How does a binder grip a surface where greasy side chains lie among charged and polar ones? Bacterial acylphosphatase poses this problem along a helix and its neighboring strands: a nanobody must cover hydrocarbon while leaving polar groups either water or a partner. All structures and binding effects described here are computed rather than measured.

Target sequence: MMKRLFIKVYGKVQGVGFRYYTQQKAQQLGLKGWVRNEMDGSVEIEAEGDEMPLSELISFIKKGASPHGRVDQIEVVEKEPKENEKKFTIQY

Starting nanobody: ELQLVESGGGLVQAGGSLTVSCAASGRTISRYAMAWSRQAPGKERELVAGILTIGTTTYADTVKGRFTISRDNAKNTLYLQMNSLKPEDTAMYYCAAGKIMNFYGIRFLEYWGQGTQVTVSG

Predicted starting complex, target first:
């Protein structure tokens, strides 16, 4: 069943390659959506796909995603699927 | 308004097993991240286990491998199966829910039950 999550990640997550490692993992999992830095120092993600790939993405994020990052907090909210994205992109 | 009521606590011998339950009412739990926390005498309340709407779980290191969180959306109920219990697991166990889950703490959980006591002897 198609699901969409909004994920907000706090910690040492900007300037450490977090967005690129997240994009690579999401593409590997077949997920659609985007990842973006926020002005408050957090990273926001919307990811859409099946439940198992989404769970795997969250697990990847919990481990820090980047070898130089540290994840202090993860907020997850379910959203309605959009079903209009063809890939997983980095947004600026 | 979402209301949470825990049950199933009690006295159990070290090494034993116990399941605690959290019955929800007023709203369905399917739209909430759910969690179990605990507070031992003289200590701060701590996250024990959490479960997202998509089924992803997280556990405190102290209980990993021994405890299992699960949810039954049809029964509007959250469970915690506790195995290989130790005296240090003695605490008041609280059910909680929120739209935001912090995987490393209990901040942002909005709804809380009154708790059920688990006491592990021996």

Numbering is sequential along each chain, with no antibody scheme. Each candidate makes a swap in the incumbent, the best design so far.

Problem: Does swapping binder Tyr104 to Leu leave less predicted affinity than the starting design has?

Solution: Yes, it leaves less. This CDR3 tyrosine rests against target Asp72 and Gln73, whereas the leucine candidate has no reliable pose. A broad ring with a hydroxyl may suit that polar patch better.

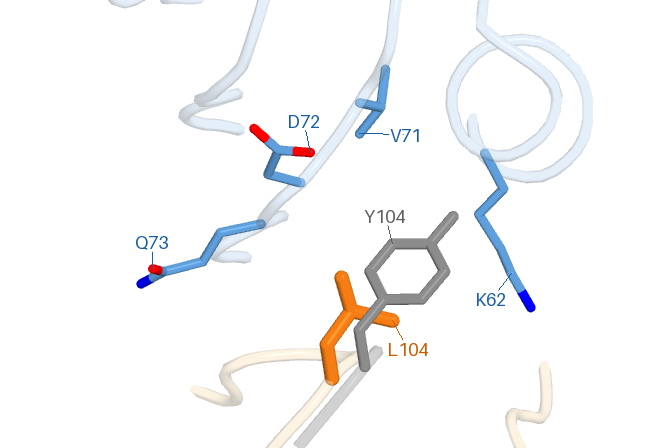
Tyr104 to Leu, with the old side chain gray, the new one orange, and target Lys62, Val71, Asp72 and Gln73 blue. These views use one predicted model apiece and draw its polar contacts as dashes; the text counts only contacts that most of the models share.

Problem: If I swap Leu52 to Met in CDR2, does predicted binding go down?

Solution: Yes, it drops sharply. Leucine meets target Val76, but with methionine the binder's placement is uncertain. Both are hydrophobic, so leucine's branched shape probably matters.

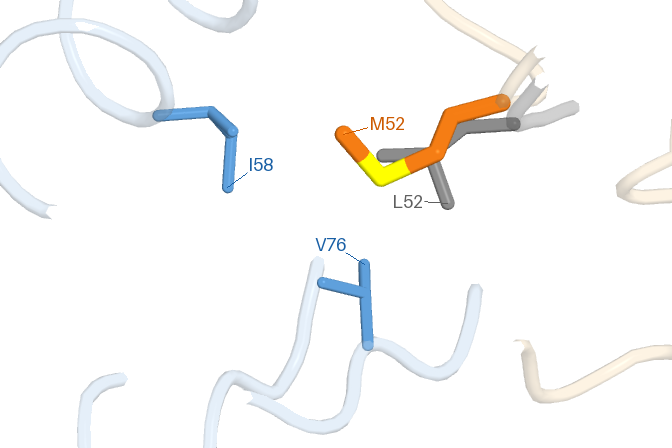
Leu52 to Met, beside target Ile58 and Val76.

Problem: Consider Thr58 to Gln in CDR2. Does it raise, lower or preserve modelled binding?

Solution: It lowers it greatly. Threonine hydrogen-bonds to target Lys62 on the helix. Glutamine can also accept hydrogen bonds, but may reach too far, and no dependable complex emerges.

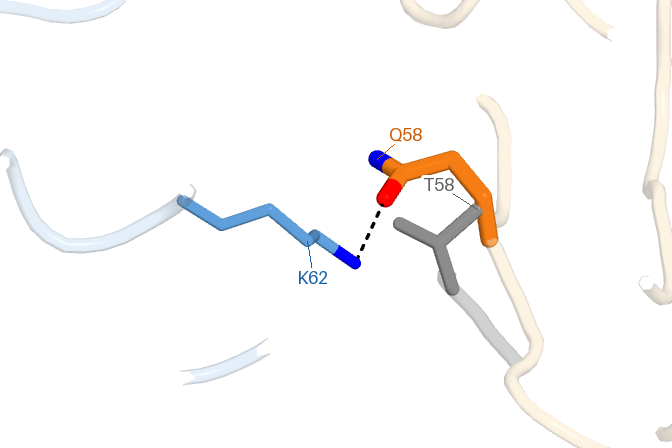
Thr58 to Gln, beside target Lys62.

Problem: Does the Lys99 to Met candidate retain less predicted affinity than the incumbent?

Solution: Yes, far less. This CDR3 lysine only grazes target Val76 and Val77, so its contacts do not explain why the uncharged replacement leaves the pose in doubt.

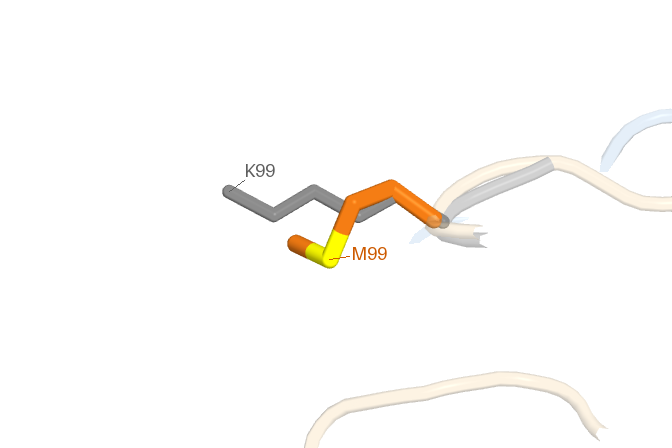
Lys99 to Met, laid onto the earlier design's pose.

Problem: If I swap Phe103 to Pro in CDR3, does computed binding fall?

Solution: Yes, steeply. Phenylalanine lies against target Ile58 and Lys62, while the proline candidate cannot be placed reliably. Proline offers less reach and restricts the backbone, and either could be responsible.

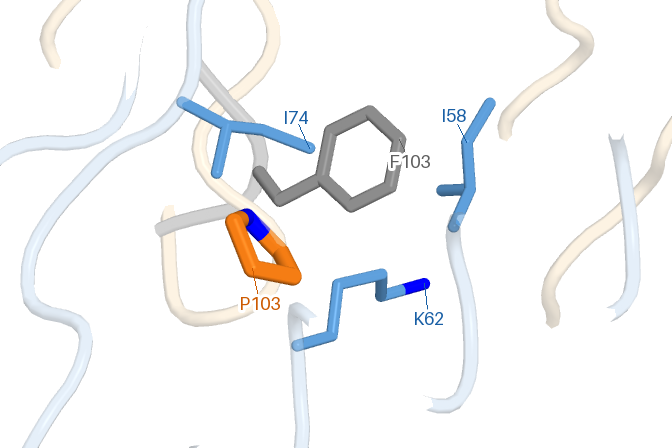
Phe103 to Pro, with target Ile58, Lys62 and Ile74.

Problem: Consider Lys99 to Phe. Is binding expected to rise, fall or hold?

Solution: It is expected to fall a long way. Lysine's glancing contact with target Val76 and Val77 gives way to an uncertain pose. Since methionine also fares badly, the charge may help support the binder's loop.

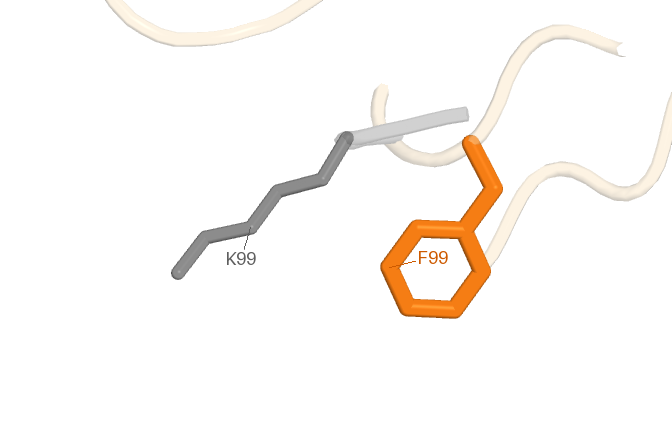
Lys99 to Phe, overlaid on the earlier design's pose.

Problem: Does Thr53 to Gly in CDR2 leave less modelled affinity?

Solution: Yes, it leaves less. Threonine hydrogen-bonds to target Glu78, and the glycine candidate has no trustworthy placement. Losing the hydroxyl is a likely cause, though a looser backbone could contribute.

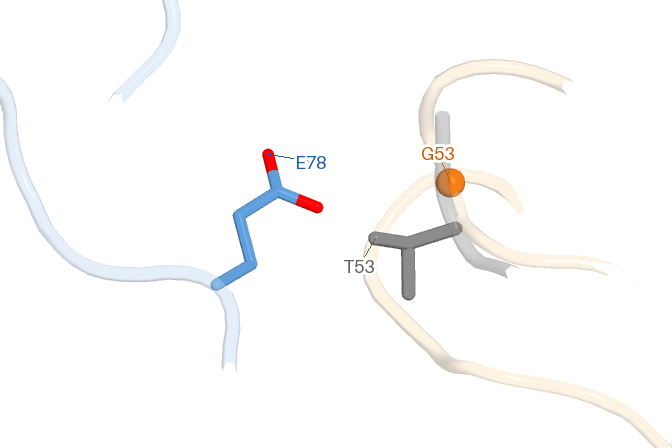
Thr53 to Gly, beside target Glu78.

Problem: If I introduce Thr58 to Glu, does predicted binding go down?

Solution: Yes, by a wide margin. Glutamate could in principle turn the hydrogen bond with target Lys62 into a salt bridge, yet no convincing pose appears. Together with glutamine, this suggests that compact size matters more here than opposite charge.

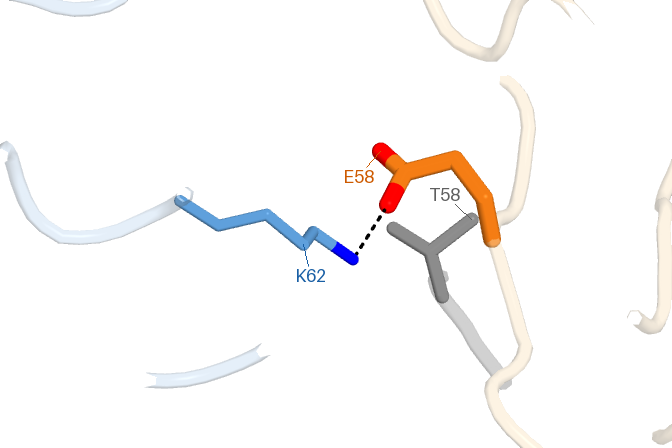
Thr58 to Glu, beside target Lys62.

Problem: Consider Tyr104 to Ile. Does it raise, lower or preserve computed binding?

Solution: It lowers it severely. Tyrosine's packing against target Asp72 and Gln73 has no clear successor, as the pose is unresolved. Like leucine, isoleucine may be too small and greasy for this patch.

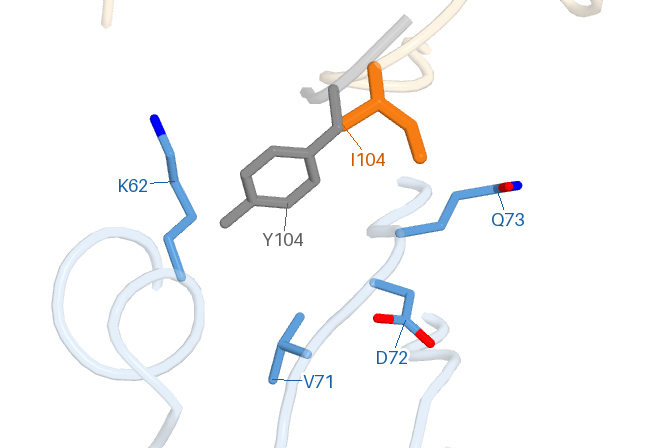
Tyr104 to Ile, with target Lys62, Val71, Asp72 and Gln73.

Problem: Does the Asn102 to Ala candidate retain less predicted affinity?

Solution: Yes, much less. This CDR3 asparagine sits against target Gln73, and with alanine the arrangement is uncertain. A methyl group probably cannot replace an amide beside a polar neighbor.

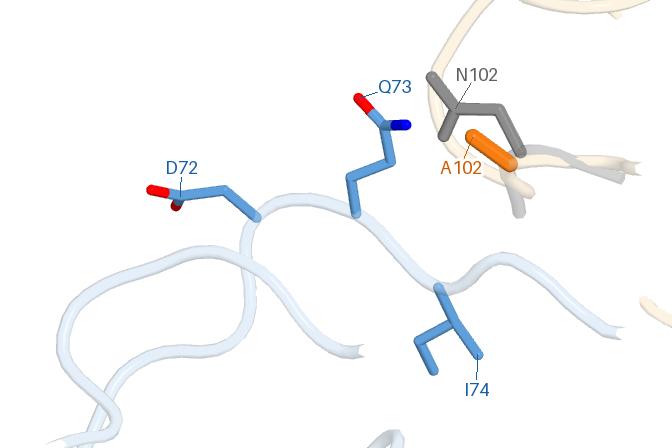
Asn102 to Ala, laid onto the earlier pose near target Asp72, Gln73 and Ile74.

Problem: If I swap Leu52 to Asn, does modelled binding weaken?

Solution: Yes, greatly. An amide replaces the hydrocarbon touching target Val76, and no reliable complex results. With methionine also disfavored, the position appears to need both leucine's shape and its nonpolar character.

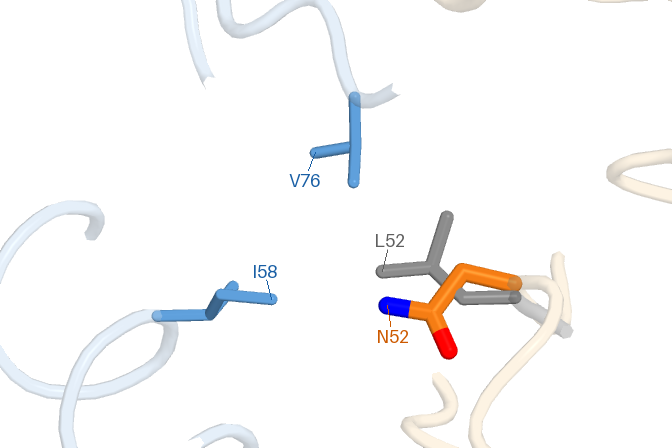
Leu52 to Asn, laid onto the earlier pose near target Ile58 and Val76.

Problem: Consider Asn102 to Gly. What happens to predicted binding?

Solution: It falls sharply, so the starting design remains the incumbent. Glycine removes the side chain beside target Gln73, leaving the pose doubtful. Alanine's similar result points to the missing amide more than to added flexibility.

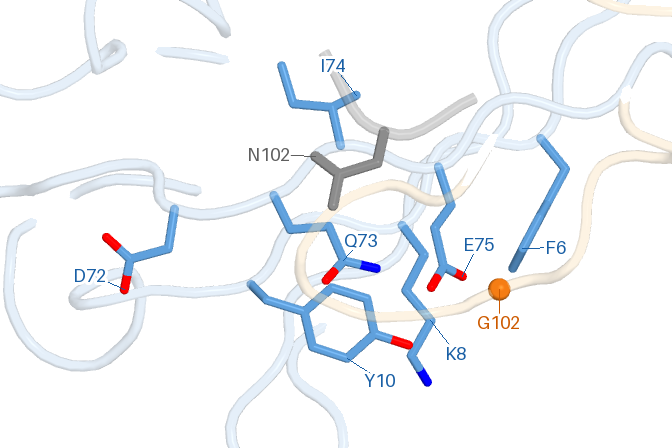
Asn102 to Gly, laid onto the earlier pose near target residues including Asp72, Gln73, Ile74 and Glu75.

Problem: Does Gly105 to Ser in CDR3 leave less predicted affinity than the incumbent has?

Solution: No, it gives far more, and this candidate becomes the incumbent. Neither residue touches the target steadily. Elsewhere, binder Arg31 gains a salt bridge with target Glu80, and binder Asn102 settles against target Glu75. Serine allows fewer backbone conformations than glycine, so it may act indirectly by steadying the loop.

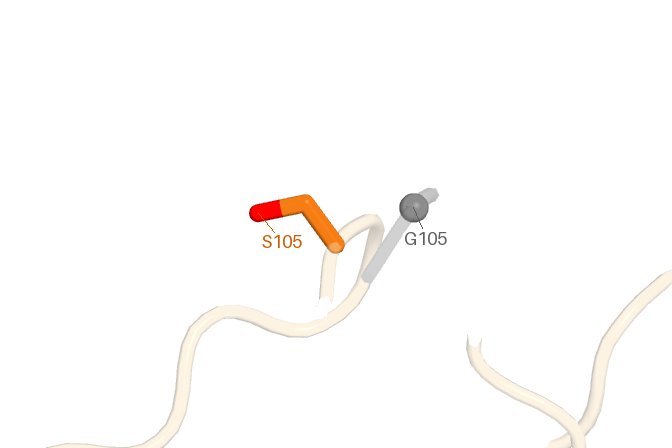
Gly105 to Ser, with no target residue close enough to draw.

Problem: If I now swap Ile100 to Met in CDR3, does computed binding go down?

Solution: No, it goes up, and Met100 is carried forward with Ser105. Both side chains lie against target Val77, while binder Thr56 gains contact with target Ile58. Unbranched, flexible methionine may let the surfaces settle together better.

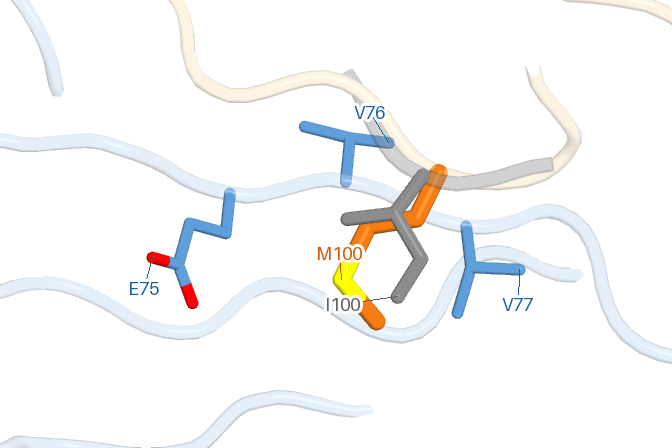
Ile100 to Met, with target Glu75, Val76 and Val77.

Problem: Consider Phe103 to Tyr. Does it raise, lower or preserve modelled binding?

Solution: It lowers it greatly, and the incumbent stays. Phenylalanine now nestles among target Ile58, Lys62, Ile74 and Val76, with a backbone hydrogen bond to Ile74. Tyrosine yields no dependable pose, perhaps because this largely greasy spot has no room or partner for its hydroxyl.

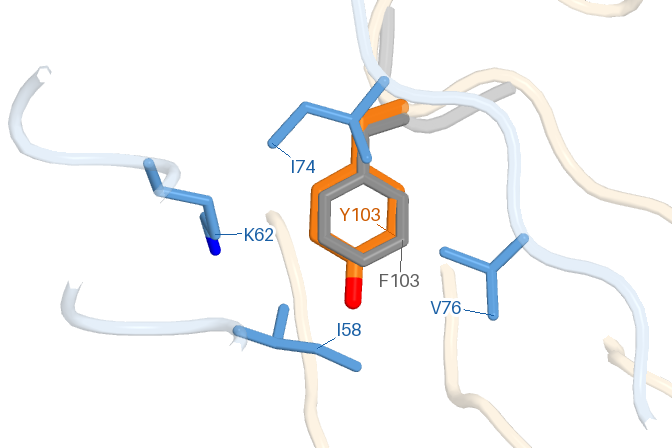
Phe103 to Tyr, among target Ile58, Lys62, Ile74 and Val76.

Problem: Does the Phe103 to Leu candidate retain less predicted affinity?

Solution: No, it holds more and takes over as incumbent. Leucine keeps the packing against target Lys62, Ile74 and Val76, plus the backbone bond. Target Ile58 loses contact with this position and with binder Thr56, and binder Asn102 loses a hydrogen bond to target Glu75. The contacts therefore do not explain the gain, though a smaller hydrophobic group may fit with less strain.

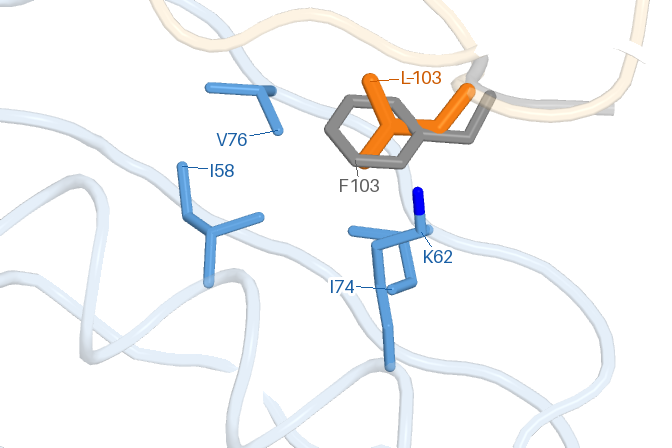
Phe103 to Leu, among target Ile58, Lys62, Ile74 and Val76.

Problem: If I swap Ile54 to Arg in CDR2, does predicted binding drop?

Solution: Yes, steeply, and the swap is discarded. Isoleucine fits against target Leu5 and Leu54, along with Lys3, Glu51 and Ser55. The arginine candidate cannot be positioned with confidence, plausibly because a long, charged side chain is costly to bury against leucines.

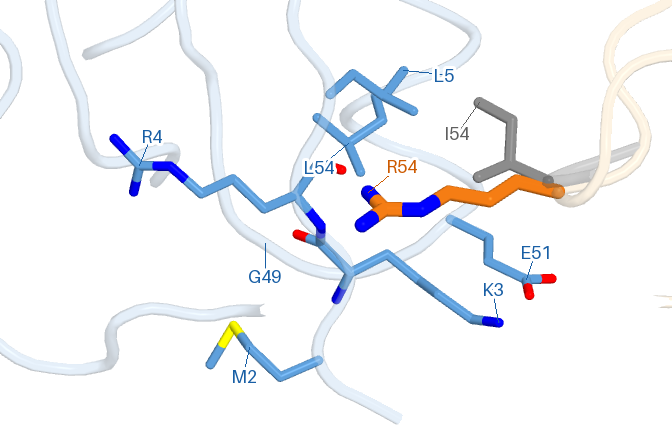
Ile54 to Arg, laid onto the earlier pose near target residues including Lys3, Leu5, Glu51 and Leu54.

The best design overall combines Gly105 to Ser, Ile100 to Met and Phe103 to Leu. It is predicted to bind far better than the start, with a confidently modelled interface.

Final nanobody: ELQLVESGGGLVQAGGSLTVSCAASGRTISRYAMAWSRQAPGKERELVAGILTIGTTTYADTVKGRFTISRDNAKNTLYLQMNSLKPEDTAMYYCAAGKMMNLYSIRFLEYWGQGTQVTVSG

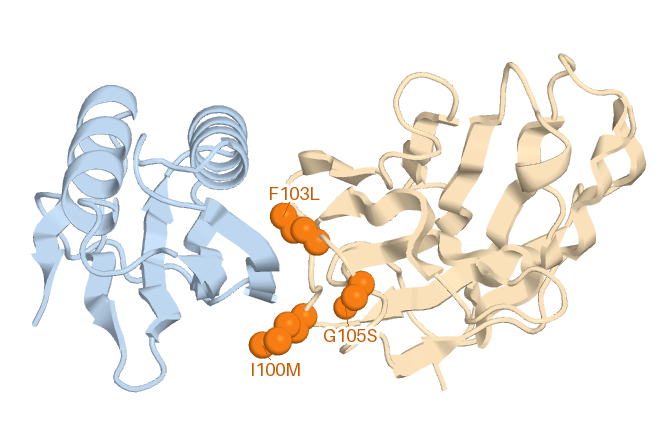
The whole final complex, with the target pale blue, the binder pale orange, and the changed side chains Met100, Leu103 and Ser105 as orange spheres.

The predictions favor a CDR3 that pairs with the target's strand, with backbone hydrogen bonds from binder Met101 to target Val76 and from binder Leu103 to target Ile74. Around that pairing, they prefer flexible, hydrophobic Met100, moderately sized Leu103, the amide of Asn102 and the ring of Tyr104. Binder Ser105 and Lys99 are favored despite little direct contact.

In CDR2, they favor branched hydrocarbons at Leu52 and Ile54, and short hydrogen-bonding threonines at 53 and 58, facing target Glu78 and Lys62. Binder Thr56 also bonds to target Ser55, and Arg31 in CDR1 forms salt bridges with target Glu78 and Glu80 despite the like charge of nearby Lys3, although no swap tests either position.

The models advise against longer side chains at binder position 58, arginine at 54, methionine or asparagine at 52, proline or tyrosine at 103, hydrophobic replacements at 99, aliphatic ones at 104, and trimming 53 or 102. Similar chemistry alone is a poor guide here, because shape appears to matter as much.